# Fitting a nanobody to the helix and strand of a UPF0102 protein

A tryptophan stands out from a helix of the target, with leucines nearby and a β-strand alongside. This site belongs to UPF0102 protein E6K72_04735, from unclassified Candidatus Eisenbacteria, and the binder is a nanobody (VHH).

Target sequence: MLPSASAGPAPSKGTLMGTGNVRGARGESLAAAWLELAGCAVIGRNVRLGGVEVDLLAREGETRVVVEVKLRGRSDYGGAALAVDHAKRGRLVRAAHALEQSGVPAVRIDVIAIETEADGLTLRHYRNAVTE

Starting nanobody: EVQLVESGGGLVQPGGSLRLSCAASGFTFSSYEMSWVRQAPGKGLEWIGRINTGGSTYYNPSLQSLVTISRDNSKNTLYLQMNSLRAEDTATYYCARLGFGPPPTWYWGQGTTVTVSS

Folding the sequences together gives this model.
């Protein structure tokens, strides 16, 4: 069952245009649309948590999901799409800890990779991709 | 190669109806959930709804009274019926294939444009 699709107050920083709208869309907007389709509720964009700005904050049931969006402009190169550098991993973990300390029952960190293909776009959603 | 080709867009008057089609190829259509999303000029993407392999549908509540999603697995075709169209329904409409394997994956096409104008 899909979560409520009630519109969130989701301010967008970008504009989608023309025939290439999907390809030219900001990665955050594409990732947010995917999360809604996949049954998550997007509850924040560019949210500061524990002094760290995260790309998206979502909820799946009682789980809060910190989401890092990676945008690539070429064909899939396998595991490189999952790479999050050491400093960024530490910041994402700090953001997750801030949510845990606020009383949230479960927190996880996901990565959404968006890549341009020859005749479309591919989005891959790596659940629980960053852990301690 | 996965391909999703949307068609049926065009100019329509307010209050009118339009049926969009999405021809799918390069995969076993009957085995995948499918969806429609749209993007109005200057706006972000808005999901419309999805349809599972058994034909059950789930809609964005703000659009539920205006749209119907259906599929014909024998023709590898997904449909979006839209009624009582308004100027704010002007958008590019995209067909998408939902994959829930590891990792969950979303493929989508190039879209078809609907303009609602008097």
């Amino acid at each position: 069952m899909l979560p409520s699709a009630s519109a969130g107050p989701a301010p967008s920083k970008g504009t989608l245009m023309g025939t290439g709208n999907v390809r030219g869309a900001r990665g955050e907007s594409l990732a947010a649309a995917w999360l809604e389709l996949a049954g998550c509720a997007v509850i924040g964009r560019n949210v500061r948590l524990g002094g760290v700005e995260v790309d998206l904050l979502a909820r799946e049931g009682e789980t809060r999901v910190v989401v890092e969006v990676k945008l690539r402009g070429r064909s899939d190169y396998g595991g490189a799409a999952l790479a999050v550098d050491h400093a960024k991993r530490g910041r994402l973990v700090r953001a997750a800890h801030a949510l845990e300390q606020s009383g949230v029952p479960a927190v996880r960190i996901d990565v959404i990779a968006i890549e341009t293909e020859a005749d479309g776009l591919t989005l891959r959603h790596y659940r629980n991709a960053v852990t301690e | 190669e996965v391909q999703l080709v949307e068609s049926g867009g065009g100019l329509v008057q307010p209050g009118g109806s339009l049926r969009l089609s999405c021809a799918a190829s390069g995969f076993t259509f009957s085995s995948y959930e499918m969806s429609w999303v749209r993007q109005a000029p200057g706006k972000g993407l808005e999901w419309i709804g999805r349809i599972n392999t058994g034909g059950s549908t789930y809609y964005n509540p703000s659009l539920q009274s205006l749209v119907t999603i259906s599929r014909d697995n024998s023709k590898n075709t997904l449909y979006l019926q839209m009624n009582s169209l308004r100027a704010e329904d002007t958008a590019t409409y995209y067909c998408a294939r939902l994959g829930f394997g590891p990792p969950p994956t979303w493929y989508w096409g190039q879209g078809t444009t609907v303009t609602v104008s008097s």

Each effect reported here rests on how a model rates a predicted interface, so structures and outcomes alike are computed, not measured. Numbering runs sequentially along each chain and follows no antibody scheme.

At the start, the binder's CDR3 loop lies along the target strand from Leu121 to His125 and also reaches Trp34 on the target helix. The binder's framework covers Leu30 and Leu37 of that helix. Each mutant is made from, and compared with, the best design so far, called the working design.

## CDR3 and the residues facing the helix

Problem: P103Y replaces a proline in the binder's CDR3 with tyrosine. What is the effect?

Solution: The predicted effect is negative. Pro103 rests against target Arg124 and Tyr126, whereas the mutant cannot be placed reliably on the target. Proline's compact ring and restricted backbone may help shape the loop here.

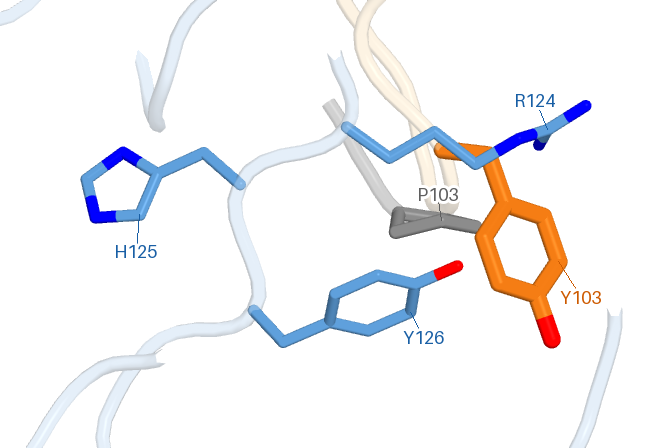
P103Y is shown with the old side chain in gray, the new one in orange, and target Arg124, His125 and Tyr126 in blue. In every panel, a dashed line is a polar contact in that particular model; a bond that most other predictions lack is treated as absent in the text.

Problem: R50N trades a long, positive CDR2 side chain for a short, neutral one. How does the mutant fare?

Solution: The mutation is predicted to be harmful. Binder Arg50 only grazes target Leu37, yet with asparagine the binding arrangement becomes uncertain. So faint a contact does not explain the loss.

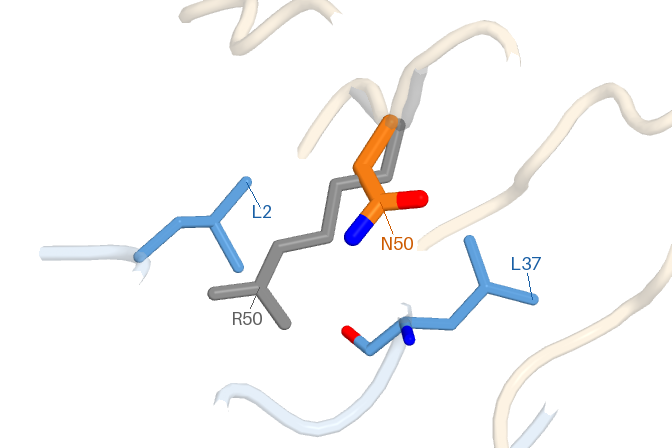
R50N is shown near target Leu2 and Leu37, with the mutant laid onto the earlier design's pose.

Problem: What happens when P103L and W106F put leucine and phenylalanine into CDR3 together?

Solution: Their predicted effect is negative, and no dependable complex emerges. In the working design, Trp106 nestles among target Ala33, Trp34, Leu37 and Leu123, and its backbone hydrogen-bonds to that of Leu123. Phenylalanine may fill this space between helix and strand less well, but Pro103 is lost too, so the blame cannot be assigned.

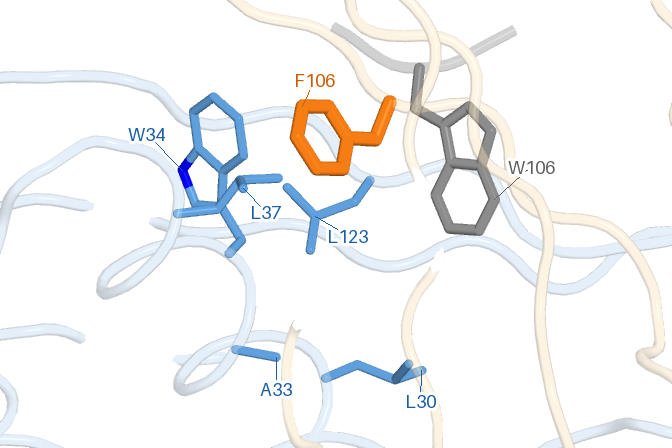
W106F is shown among target Leu30, Ala33, Trp34, Leu37 and Leu123.

Problem: Suppose W106F is paired with R50I, a branched hydrophobic residue in CDR2. What follows?

Solution: This pair is predicted to be harmful. It alters both the binder's light touch on target Leu37 and the broad packing of its Trp106, leaving the mutant's position unresolved. Either mutation could be responsible.

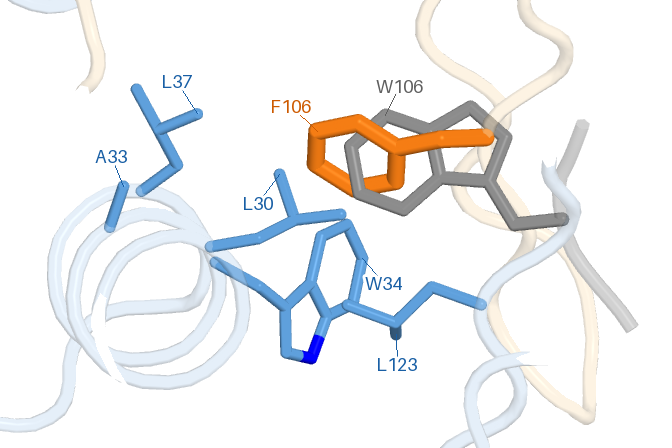
W106F appears with target Leu30, Ala33, Trp34, Leu37 and Leu123 around it.

Problem: S35R brings arginine into CDR1, while G99S adds a small polar side chain to CDR3. Do they help or hurt?

Solution: Together they are predicted to be harmful. Binder Ser35 just reaches target Leu37, and binder Gly99 has no consistent partner. The mutant has no trustworthy placement. A large charged group may suit the leucine's surroundings poorly, though the two mutations are not separated.

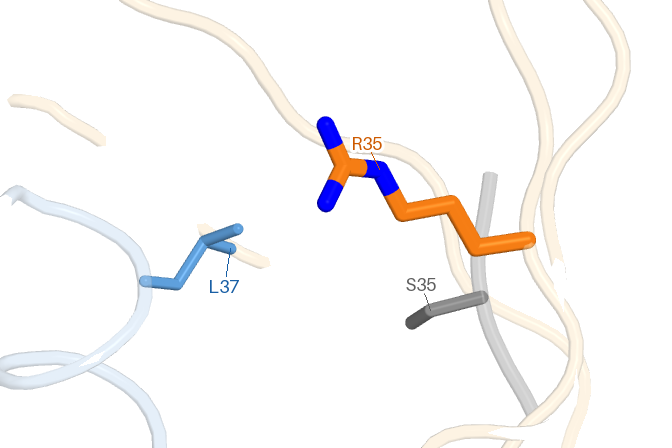
S35R is shown beside target Leu37.

Problem: How does an aromatic ring do at the same CDR1 position, with S35F alone?

Solution: The predicted effect is negative, and the complex is poorly defined. Phenylalanine is chemically a good partner for target Leu37, which serine only brushes. Since both bulky replacements appear in poorer mutants, lack of room is a plausible reason.

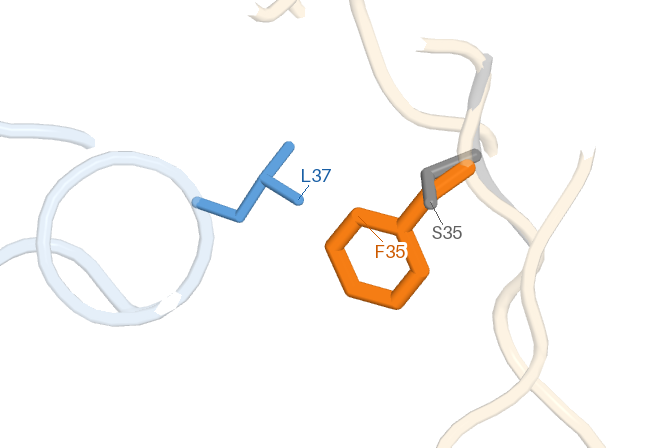
S35F is shown by target Leu37, with the mutant overlaid on the earlier design's pose.

## Along CDR3, between target Trp34 and the strand

Problem: T105F exchanges a CDR3 threonine for phenylalanine. What does the prediction say?

Solution: The exchange is predicted to be harmful. Thr105 lies against target Arg124, between binder residues that hydrogen-bond to the target strand. The mutant finds no reliable seat. Threonine's β-branched shape favors an extended backbone, which may support that pairing.

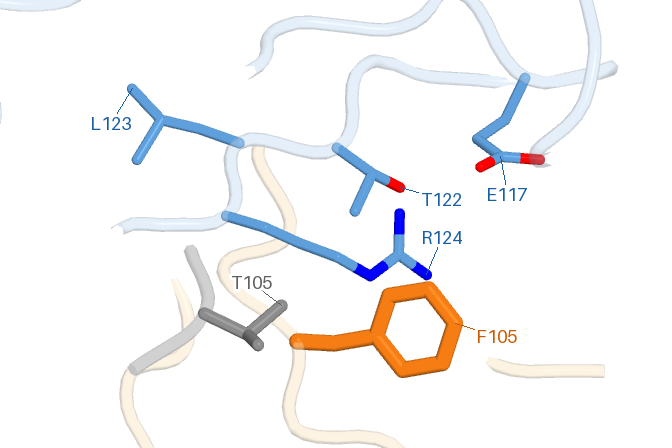
T105F is shown near target Thr122, Leu123 and Arg124, with the mutant laid onto the earlier design's pose.

Problem: G99Y puts a large aromatic residue in place of a CDR3 glycine. How does it compare?

Solution: The predicted effect is positive, and this mutant becomes the working design. Glycine has no stable contact, while Tyr99 lightly touches target Trp34 and the binder shifts on the target. That touch alone hardly explains the gain, so tyrosine may also act by restricting the loop's shape.

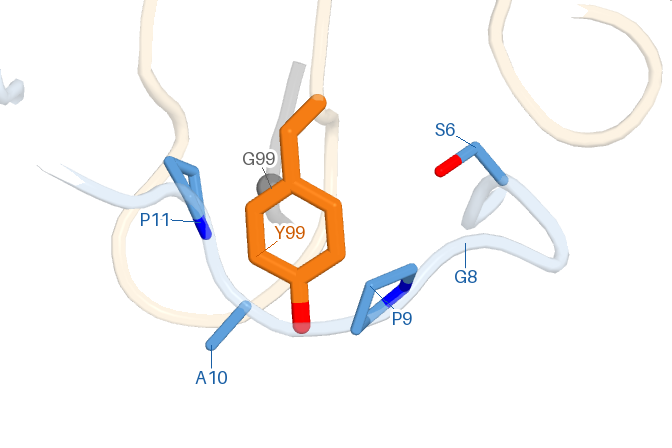
G99Y is shown with target Ser6, Gly8, Pro9, Ala10 and Pro11.

Problem: With Tyr99 in place, what does P103S, a small polar residue in CDR3, do?

Solution: Its predicted effect is strongly negative. The proline that sits against target Arg124 and Tyr126 is gone, and the mutant cannot be positioned with confidence. Small serine and large tyrosine both do worse here, which suggests that proline's particular geometry matters more than size.

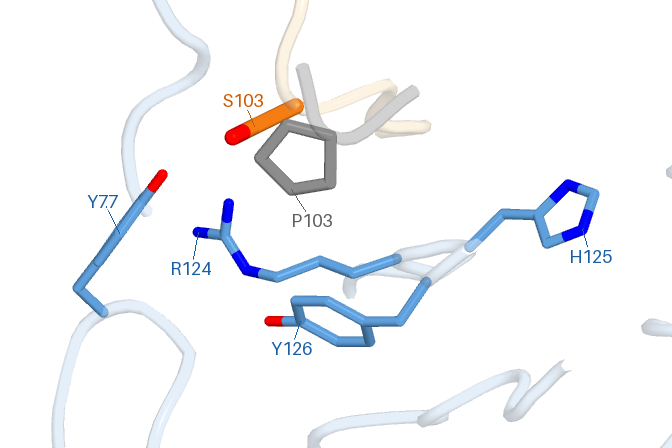
P103S is shown near target Tyr77, Arg124, His125 and Tyr126, with the mutant placed on the earlier design's pose.

Problem: Y99L and W106F shrink two aromatic residues of CDR3. What is the result?

Solution: The pair is predicted to be very harmful, with no convincing arrangement of the complex. Binder Tyr99 only skims target Trp34, but binder Trp106 now contacts target Leu30 as well as its earlier partners. Every mutant carrying W106F fares worse, which suggests a need for the larger ring system, although that mutation is never tested alone.

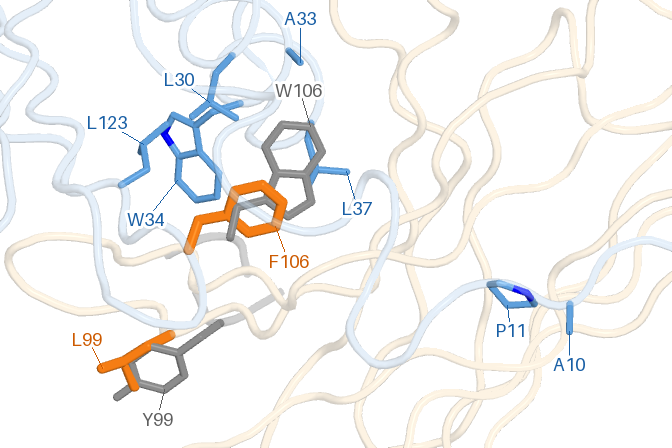
W106F and Y99L are shown with target residues including Leu30, Ala33, Trp34, Leu37 and Leu123.

Problem: What if CDR3 takes two hydrophobic side chains without rings, through Y99I and P103M?

Solution: The predicted effect is negative. The binder shifts, and Ile99 grazes target Trp34 much as tyrosine does. Binder Met103 keeps the packing with target Tyr126 but loses that with Arg124. This fits a preference for proline, though Y99I may contribute.

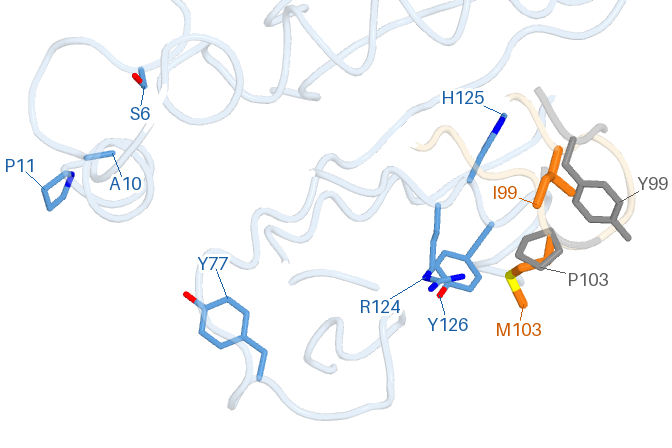
P103M and Y99I are shown with target residues including Pro11, Tyr77, Arg124, His125 and Tyr126.

Problem: F100M replaces a CDR3 phenylalanine with flexible methionine. Which way does it go?

Solution: It is predicted to be harmless but brings no gain, so the working design keeps Phe100. Phenylalanine contacts target Trp34 and Ala38, and methionine retains only Trp34. As the binder shifts, its Tyr107 settles against target Thr122, perhaps offsetting the loss.

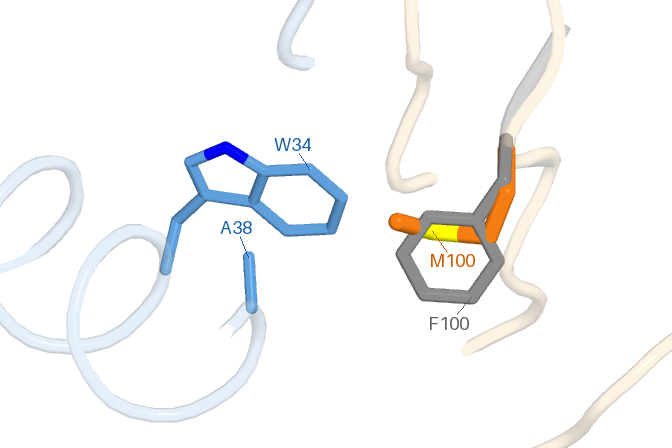
F100M is shown by target Trp34 and Ala38, with the old binder laid onto the new pose.

## The strand pairing and its neighbors

Problem: Y58I in CDR2 and T105I in CDR3 each introduce isoleucine. How does the design respond?

Solution: The predicted effect is strongly negative, and the binding position becomes doubtful. In the working design, Tyr58 makes slight contact with target Leu37, and Thr105 leans on target Arg124. Isoleucine is β-branched too, so if position 105 is responsible, threonine's small size or hydroxyl may matter beyond its branching. The pair cannot settle this.

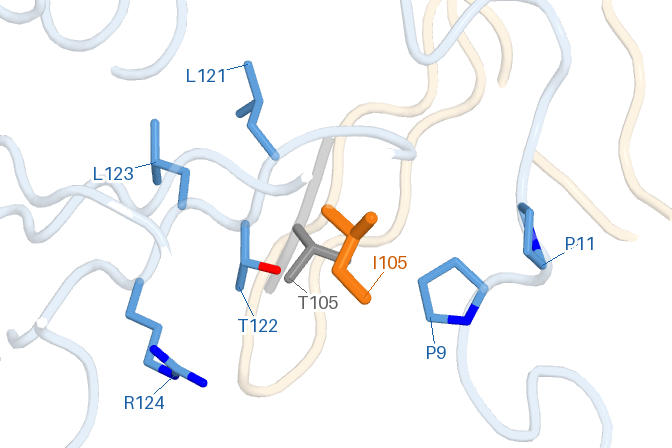
T105I is shown near target Leu121, Thr122, Leu123 and Arg124.

Problem: Y107L swaps tyrosine for leucine at the end of CDR3. What is its effect?

Solution: It is predicted to be helpful, and Leu107 joins Tyr99 in the working design. Old and new side chains alike make only glancing contact with target Leu121 and Thr122, so the contacts do not account for the improvement.

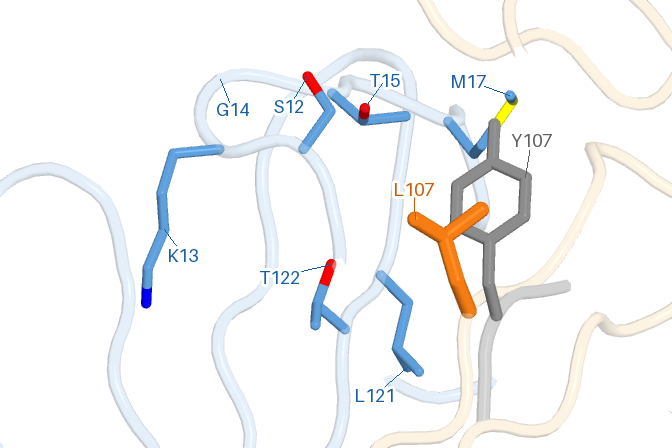
Y107L is shown with target residues including Thr15, Met17, Leu121 and Thr122.

Problem: L98I moves a side-chain branch in CDR3, and P104A replaces another of the loop's prolines. What do they do together?

Solution: Their predicted effect is positive, and both are carried forward. Binder Ile98 stays against target Trp34 but gives up leucine's contact with target Leu37. Binder Ala104 no longer packs against target His125, yet keeps the backbone hydrogen bond to it and the contact with Trp34. The binder shifts, bringing its Ser35 against target Leu37. A better overall fit may explain the gain, but neither mutation can be credited alone.

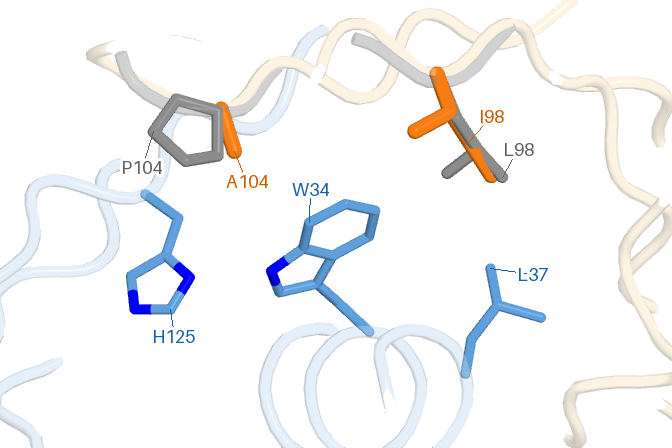
P104A and L98I are shown with target Trp34, Leu37 and His125, with the old binder overlaid on the new pose.

## CDR2 at the end of the helix

Problem: Y58W enlarges an aromatic side chain in CDR2. What changes?

Solution: The predicted effect is neutral, so Tyr58 stays. Tyrosine brushes target Glu36, Leu37 and Gly39, whereas tryptophan finds no lasting partner. The binder moves, losing its Ser35 packing against target Leu37 and its Arg50 hydrogen bond to that residue's backbone. These contacts therefore seem dispensable.

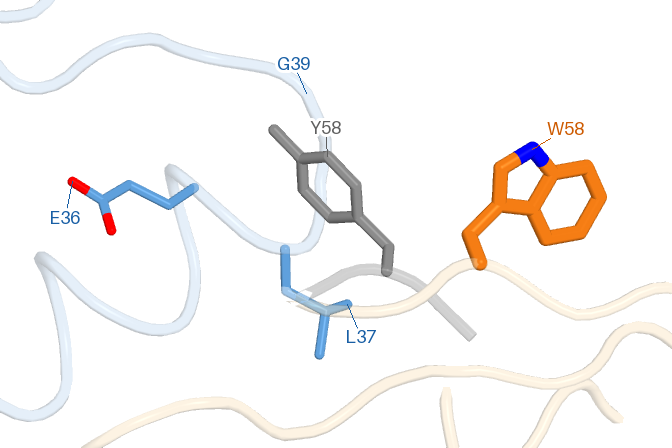
Y58W is shown near target Glu36, Leu37 and Gly39.

Problem: R50K exchanges one positive CDR2 residue for another. How does lysine compare?

Solution: It is predicted to be harmless, with no advantage, and Arg50 remains. Binder Lys50 still lies against target Leu37 but lacks arginine's hydrogen bond to its backbone, and binder Ser35 loses its packing as the nanobody shifts. Given the poorer asparagine and isoleucine mutants, length or positive charge may matter more than that bond. Those mutants come from an earlier design, however, and one also carries W106F.

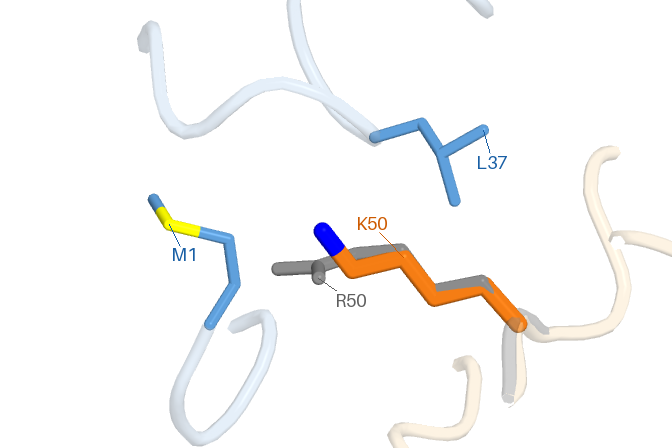
R50K is shown near target Met1 and Leu37, with the old binder placed on the new pose.

## The whole interface

The best design overall carries L98I, G99Y, P104A and Y107L. Its predicted interface is confidently modelled and far better than that of the start.

Final nanobody: EVQLVESGGGLVQPGGSLRLSCAASGFTFSSYEMSWVRQAPGKGLEWIGRINTGGSTYYNPSLQSLVTISRDNSKNTLYLQMNSLRAEDTATYYCARIYFGPPATWLWGQGTTVTVSS

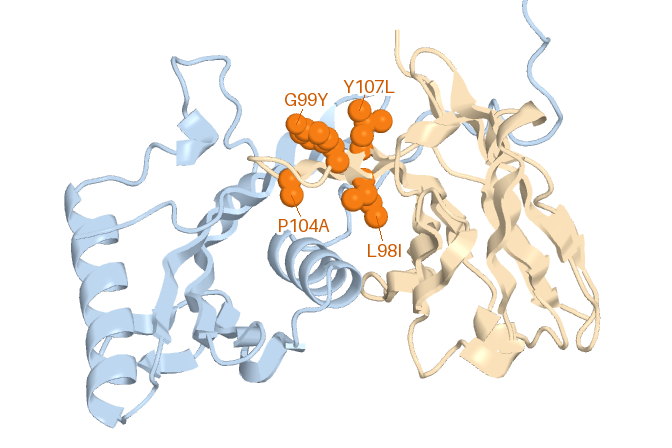
The final complex is shown with the target in pale blue, the binder in pale orange, and side chains that differ from the start as orange spheres.

The predictions favor a binder that pairs with the target strand while covering the hydrophobic face of the helix. The backbones of binder Ala104, Trp106 and Trp108 hydrogen-bond to those of target His125, Leu123 and Leu121, respectively. The large Trp106 side chain bridges strand and helix, while binder Ile98 and Ala104 offer nonpolar surfaces to target Trp34. In the framework, Leu45 and Trp108 cover target Leu30, Trp47 meets target Glu36 and Leu37, and Tyr94 rests on target Val22.

Around this core, the predictions favor proline at binder position 103, threonine at 105, a small residue at 35 and a long, positive one at 50. They also prefer tyrosine to glycine at 99 and leucine to tyrosine at 107, although neither makes much contact. Methionine at 100 and tryptophan at 58 are tolerated without benefit. The changes to avoid, on this computed evidence, are replacing Pro103, adding bulk at 35 or 105, putting a short neutral residue at 50 and, less certainly, shrinking Trp106.